# An acidic loop and a nanobody: side-chain choices against a carrier domain

The most distinctive feature of this site is a glutamate in the loop just after a helix, a negative charge with several other acidic residues nearby. The target is a carrier domain-containing protein from Bacillales, and the binder is a nanobody. Carrier domains typically shuttle chemical intermediates between enzymes on a flexible prosthetic arm. Every structure here is a computer model, and every verdict on binding is inferred from such models, not measured.

Target sequence: MSEQNIKEILRNIILEITEVEDLKDDENFVEDLGVDSMMTIEIVARIEKAFKIEVPESYLTQFTDLNQTYISVKEIMTK

Starting nanobody sequence: QVQLQESGGGLVQPGGSLRLSCAASGTIVSEVRMGWYRQAPGKERELVASIFSDGIIRYAESVEGRFTISRDNVKNTLYLQMNSLKPEDTAMYYCRDIKSGSWGQGTQVTVSS

Predicted structure:
Amino acid sequence: MSEQNIKEILRNIILEITEVEDLKDDENFVEDLGVDSMMTIEIVARIEKAFKIEVPESYLTQFTDLNQTYISVKEIMTK
Amino acid sequence: QVQLQESGGGLVQPGGSLRLSCAASGTIVSEVRMGWYRQAPGKERELVASIFSDGIIRYAESVEGRFTISRDNVKNTLYLQMNSLKPEDTAMYYCRDIKSGSWGQGTQVTVSS
């Protein structure tokens, strides 16, 4: 799976859950988009399903924007 | 082009109530995620309440039980009913079409005795 494909899958998950039309890569999920704990749980569940991974609880604080989420998902996938 | 016009702000005593309105054009409030944000002096803008296109509503913890977001699809208008107001609620309140990212100009709410 290409790096571009991974990031675009993640982008689409965020777009659908937050109902934004366009997402800047550095837009803060909590501060700019109002992602709360319930939305975070759903984001994580969709990421786990899309990439067939289990996201460790220690990574949840790193899902702050698309860039950081992409870095974290790549890191999880290579372990 | 999305245009959002807030109204209904003002000066109110602690424990009082206000209803904010946001008249929208260029978007349909029932078809997009809409929200109210606020910004107190020297603080970052924060999401207070939002209503998703399917009608699901979410509130900031600090206002839950006191504020109610709603929309009128005939008037294409978003509302924020604010009850039991506290001095901490003092801020500029902004309507936002969250889907498009468009902002209103804001309406001032001041809670002071």

Residues are numbered sequentially along each chain. The glutamate is target Glu19, and the neighbouring acids include Glu21, Glu27, Glu31, Asp32 and Asp36. In the starting model, all three CDRs of the binder gather around Glu19: Arg33 from CDR1, Phe52, Ser53 and Asp54 from CDR2, and Lys99 from CDR3, whose main contact is with Glu21. Farther out, binder Arg58 pairs with Asp36, while Tyr37 and Arg96 hydrogen-bond to the backbone of Asp32. Binder Leu47 rests on Gly34. Two binder acids, Asp54 and Glu44, sit close to target acids, Glu19 and Glu31 respectively.

Each mutant below makes one change to the working design, the best version so far.

## Arg33→Ile

Arg33, in CDR1, uses its side chain to hydrogen-bond to the backbone of target Thr18 and Leu33, and it lies against Glu19. Isoleucine is shorter, uncharged and greasy. The mutant is expected to be a much weaker binder, and the working design keeps Arg33. The model offers no reliable placement for the new side chain. Isoleucine's side chain cannot hydrogen-bond or answer a negative charge, which probably explains the loss.

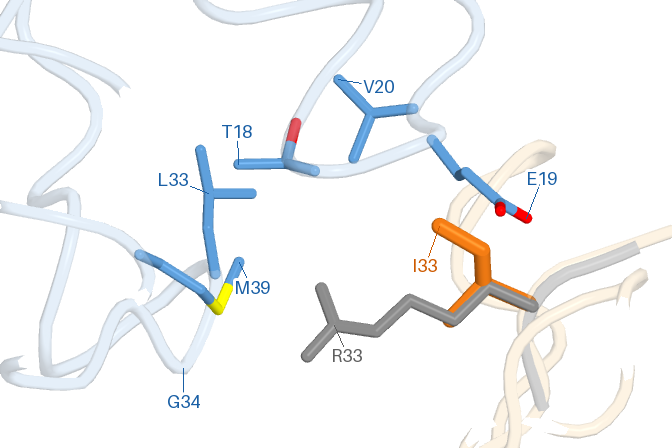
Close-up of Arg33→Ile laid onto the earlier design's pose, with the old side chain gray, the new one orange, and target Thr18, Glu19, Val20, Leu33, Gly34 and Met39 blue. Dashes in these pictures mark polar contacts in a single prediction; the text counts only contacts that most of the models share.

## Lys99→Tyr

Lys99, in CDR3, shares a backbone-to-backbone hydrogen bond with target Glu21 and packs against that residue. Tyrosine swaps a flexible, charged chain for a broad aromatic ring. The change is predicted to diminish binding severely, so lysine stays. No trustworthy arrangement emerges from which to read new contacts. A plausible reason is bulk: a rigid ring may be hard to fit against this loop.

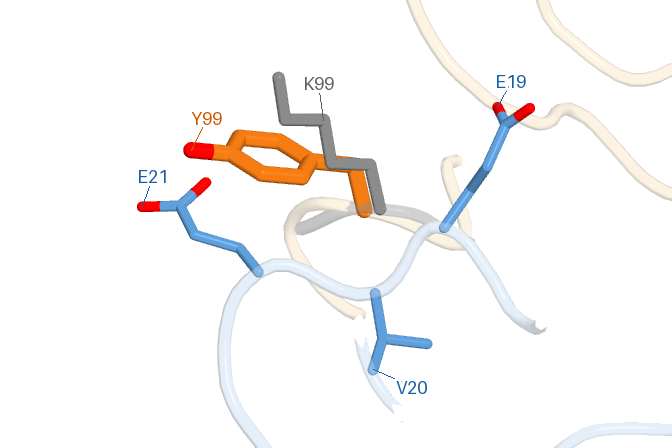
Close-up of Lys99→Tyr laid onto the earlier design's pose, with target Glu19, Val20 and Glu21.

## Arg58→Leu

Arg58, in CDR2, forms a salt bridge with target Asp36 and packs on Met39. Leucine could still offer Met39 a greasy surface, but it has no charge. The modelled interaction gets far weaker, and Arg58 is retained. The mutant's pose is too uncertain to show what leucine touches. The likely cost is the salt bridge, which leaves Asp36 without its partner.

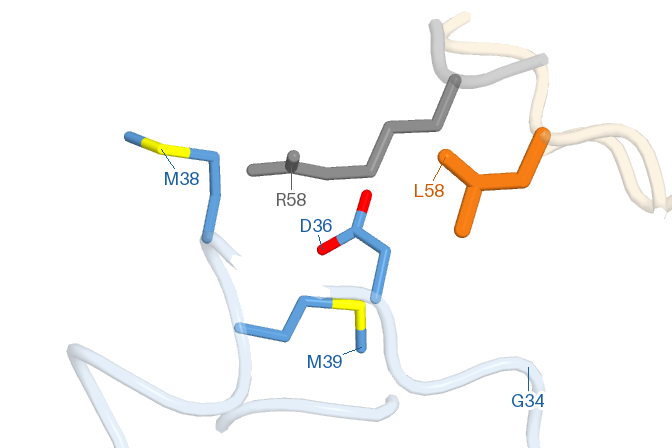
Close-up of Arg58→Leu, with target Gly34, Asp36, Met38 and Met39.

## Arg33→Trp

The same CDR1 position now receives a large aromatic side chain in place of the arginine that bonds to the backbone of Thr18 and Leu33 and covers Glu19. Predicted binding is much weaker, and the change is not kept. Again, the model does not settle on a dependable pose. Tryptophan brings size but no positive charge, and size alone seems a poor substitute beside Glu19.

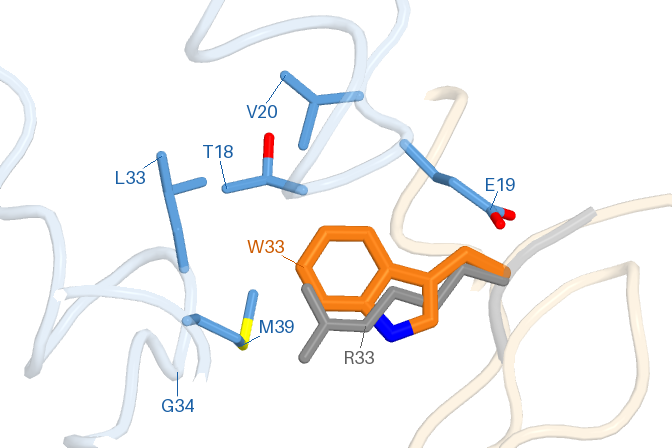
Close-up of Arg33→Trp laid onto the earlier design's pose, with target Thr18, Glu19, Val20, Leu33, Gly34 and Met39.

## Arg33→Leu

Leucine is another test of a greasy side chain where Arg33 reaches the backbone of Thr18 and Leu33 and lies along Glu19. This mutant, too, is expected to be a far weaker binder, and the working design is unchanged. Its contacts cannot be read with confidence. As with isoleucine, the side chain has neither charge nor hydrogen-bonding groups, a likely handicap here.

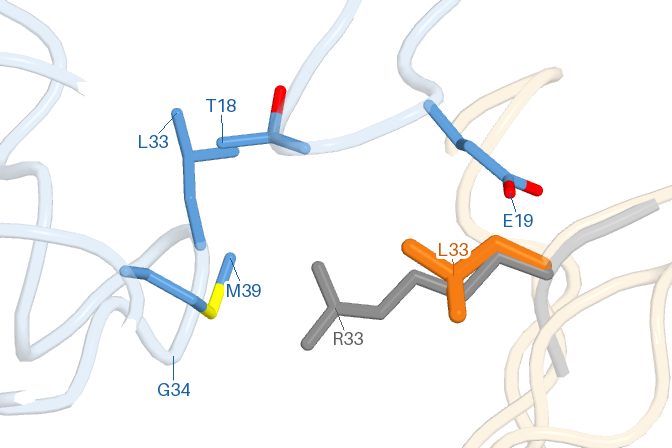
Close-up of Arg33→Leu laid onto the earlier design's pose, with target Thr18, Glu19, Leu33, Gly34 and Met39.

## Phe52→Trp

Phe52, in CDR2, packs on target Glu19 and Met39. Tryptophan keeps the aromatic character but is larger. The change is predicted to destabilize the complex strongly, and Phe52 remains. The model gives no firm position for the new ring system. Since aromaticity is preserved, the extra size is the more likely problem.

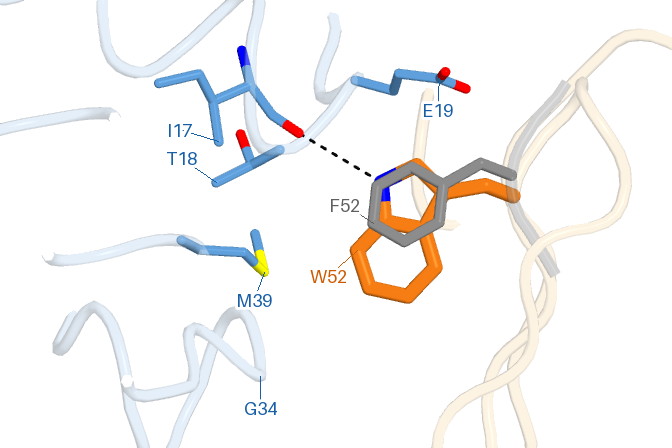
Close-up of Phe52→Trp, with target Ile17, Thr18, Glu19, Gly34 and Met39.

## Phe52→Tyr

Tyrosine is a gentler change at the same place: the ring that rests on Glu19 and Met39 stays, and a hydroxyl group is added. Even so, predicted binding is much weaker, and phenylalanine is kept. The modelled pose is not clear enough to show where the hydroxyl goes. It may be that this polar addition is poorly accommodated beside Met39.

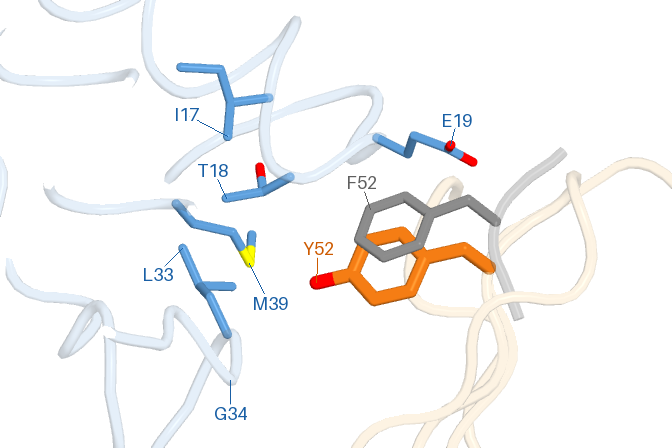
Close-up of Phe52→Tyr, with target Ile17, Thr18, Glu19, Leu33, Gly34 and Met39.

## Arg33→Tyr

Tyrosine can hydrogen-bond, so it might in principle replace some of what Arg33 does at the backbone of Thr18 and Leu33. It cannot supply a positive charge to Glu19. The modelled interaction gets far weaker, and Arg33 stays. No replacement contacts can be assigned with confidence. The missing charge is a reasonable suspect, since a polar group by itself does not rescue the prediction.

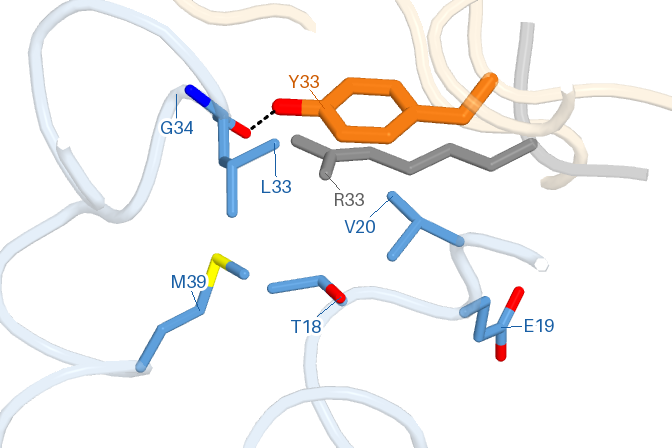
Close-up of Arg33→Tyr, with target Thr18, Glu19, Val20, Leu33, Gly34 and Met39.

## Ile98→Gly

Ile98, in CDR3, makes only slight contact with target Thr18, Glu19 and Val20. Glycine removes its side chain altogether. The mutant is expected to be a much weaker binder, and isoleucine is retained. Nothing definite can be said about the new interface. The small contacts do not account for so large a loss; glycine's added backbone flexibility may disturb the loop.

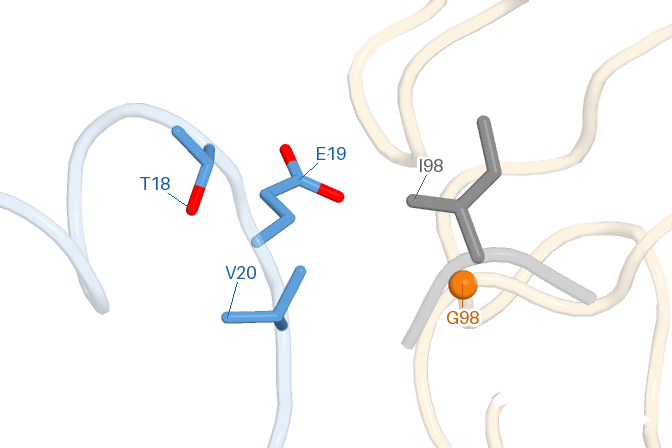
Close-up of Ile98→Gly laid onto the earlier design's pose, with target Thr18, Glu19 and Val20.

## Ser53→Gly

Ser53, in CDR2, hydrogen-bonds to target Glu19 twice over, once through its backbone and once through its side chain. Glycine leaves a backbone but no hydroxyl. The change is predicted to weaken binding greatly, and Ser53 stays. The model is too unsure to say whether the backbone bond survives. Loss of the hydroxyl's bond to Glu19 is the simplest explanation.

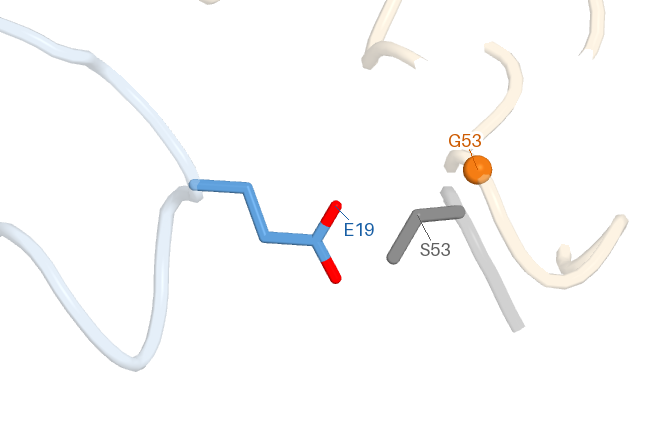
Close-up of Ser53→Gly, with target Glu19.

## Ser100→Lys

Ser100, in CDR3, only grazes target Glu21. Lysine is longer and positively charged. The change is predicted to boost binding, and Lys100 joins the working design. Lys100 itself still makes only marginal contact with Glu21. Elsewhere, binder Lys99 now packs on Glu19, and binder Asp54 is no longer close to that like-charged residue. The contacts explain the gain only in part; an added positive charge near an acidic loop probably helps.

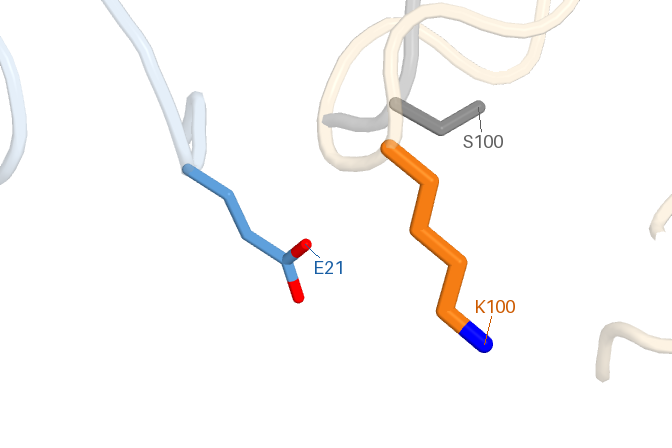
Close-up of Ser100→Lys, with target Glu21.

## Ser53→Leu

With Lys100 in place, Ser53 still bonds to Glu19 through both backbone and side chain. Leucine is larger and nonpolar. Predicted binding is much weaker than for the working design, which keeps serine. Here the new contacts are visible: the backbone bond to Glu19 persists, but the side-chain bond is gone. Arg33 loses a backbone hydrogen bond to Glu19, Lys99 no longer packs there, and Asp54 returns to its unfavourable closeness. Leucine's greasy bulk probably suits this acidic spot badly.

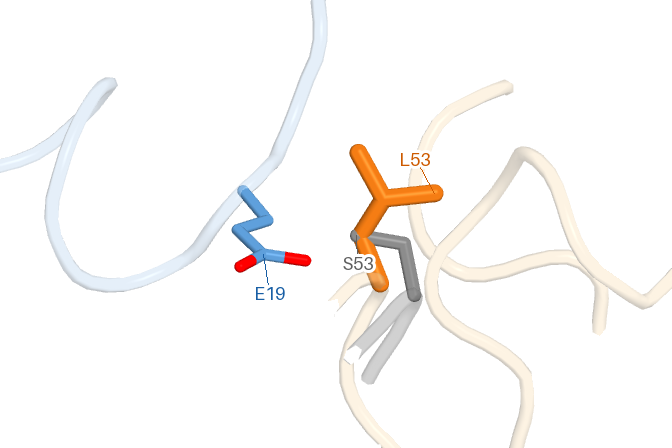
Close-up of Ser53→Leu, with target Glu19.

## Arg58→Ile

In the working design, Arg58 both packs on target Asp36 and forms a salt bridge with it. Isoleucine, branched and uncharged, takes its place. The mutant is expected to be a far weaker binder, and Arg58 is kept. Its contacts cannot be resolved reliably. Like leucine, isoleucine cannot pair with Asp36, so the lost charge is again the likely cause.

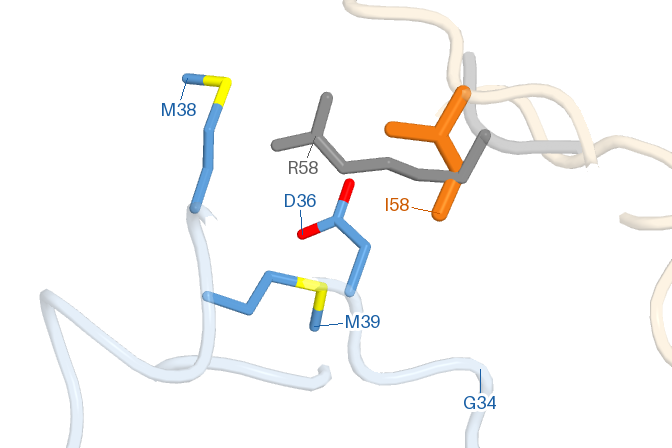
Close-up of Arg58→Ile, with target Gly34, Asp36, Met38 and Met39.

## Phe52→Pro

Phe52 now packs on target Thr18 as well as Glu19 and Met39. Proline replaces the flat ring with a small, rigid one that also restrains the backbone. The change is predicted to destabilize the complex strongly, and it is discarded. The model yields no convincing new pose. Proline lacks the aromatic surface that covers these three residues, which probably matters.

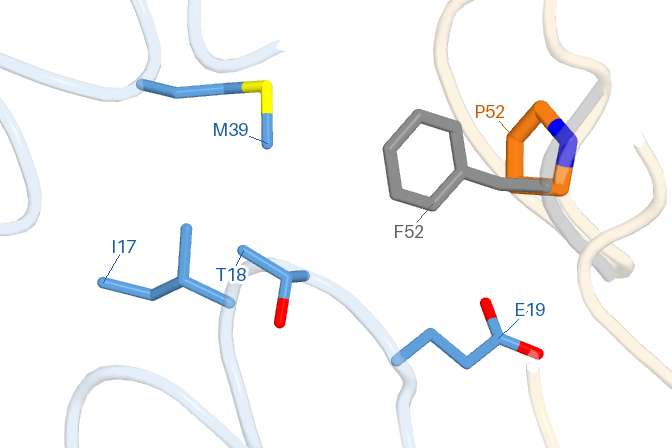
Close-up of Phe52→Pro laid onto the earlier design's pose, with target Ile17, Thr18, Glu19 and Met39.

## Arg33→His

Arg33 holds the backbone of Thr18 and Leu33 with its side chain, packs on Glu19, and bonds to Glu19 through its own backbone. Histidine is polar but shorter, and usually mostly uncharged at neutral pH. The modelled interaction gets much weaker, so arginine stays. Histidine keeps the bond to the backbone of Thr18 but loses the other contacts, while Lys100 gains packing on Glu21. One retained bond seems too little to replace arginine's reach and charge.

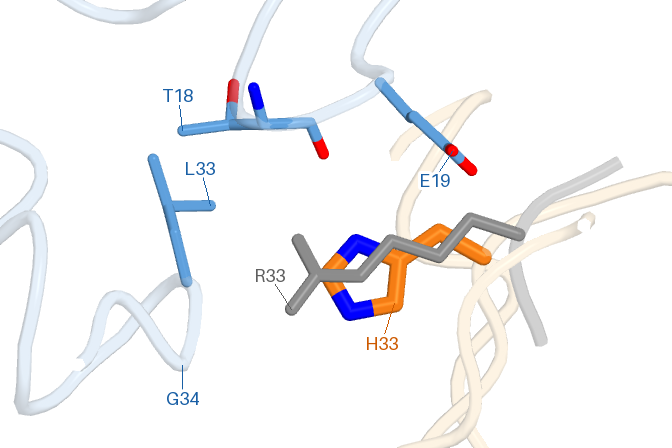
Close-up of Arg33→His, with target Thr18, Glu19, Leu33 and Gly34.

## Lys99→Ser

Lys99 packs on target Glu19 and Glu21 and keeps its backbone-to-backbone bond with Glu21. Serine is small and uncharged, but polar. Predicted binding is stronger, and Ser99 enters the working design beside Lys100. The serine side chain hydrogen-bonds to the backbone of Glu19, while the backbone bond and the packing at Glu21 remain. Lys100 now forms a salt bridge with Glu21, although Arg33 loses its backbone bond to Glu19. The smaller side chain may make room for Lys100 to engage.

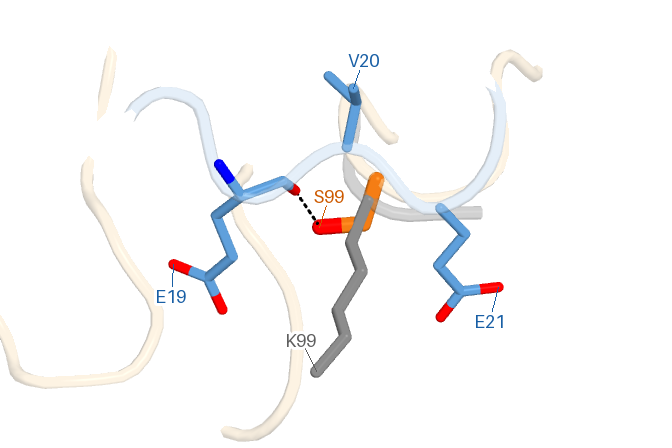
Close-up of Lys99→Ser, with target Glu19, Val20 and Glu21.

## The resulting design

The best design carries Ser99 and Lys100, and is predicted to bind far more strongly than the starting nanobody.

Final nanobody sequence: QVQLQESGGGLVQPGGSLRLSCAASGTIVSEVRMGWYRQAPGKERELVASIFSDGIIRYAESVEGRFTISRDNVKNTLYLQMNSLKPEDTAMYYCRDISKGSWGQGTQVTVSS

Its modelled interface, held with moderate confidence, also shows binder Arg96 in a salt bridge with target Glu27.

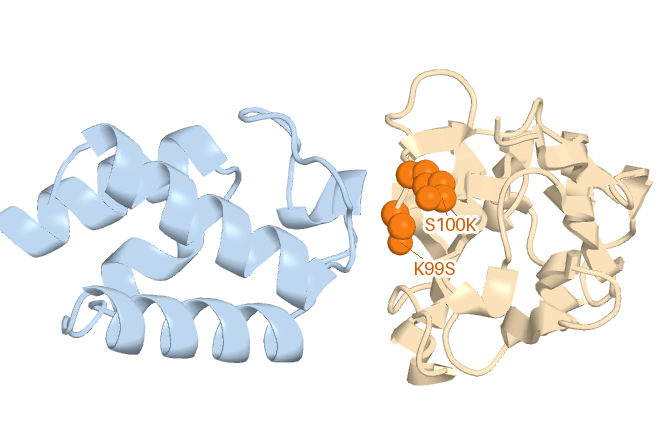
The whole final complex, with the target pale blue, the binder pale orange, and the changed side chains, Ser99 and Lys100, as orange spheres.

## What this target wants from a binder

The predictions favor positive charge placed precisely among the target's acids. Position 33 calls for arginine, whose side chain reaches the backbone of Thr18 and Leu33 beside Glu19; greasy, aromatic and histidine replacements all fare much worse. Position 58 also favors arginine, opposite Asp36, over leucine or isoleucine.

Position 52 wants phenylalanine itself: a larger ring, an added hydroxyl and proline are all disfavored. Position 53 wants a small side chain that can hydrogen-bond to Glu19, as serine does and neither glycine nor leucine can. Ile98 is best left alone, at least in preference to glycine, though its contacts do not say why.

At the tip of CDR3, lysine at position 100 is favored even before it forms a clear salt bridge. Serine at 99 is favored alongside it, whereas tyrosine at 99 fares badly in the starting design. Serine was not tried without Lys100, so its benefit may depend on that partner.

The things to avoid are uncharged replacements for the two key arginines and bulk or grease where a small polar group meets Glu19. Acidic binder residues near the target's acids also deserve caution on general grounds, although neither Asp54 nor Glu44 was itself changed.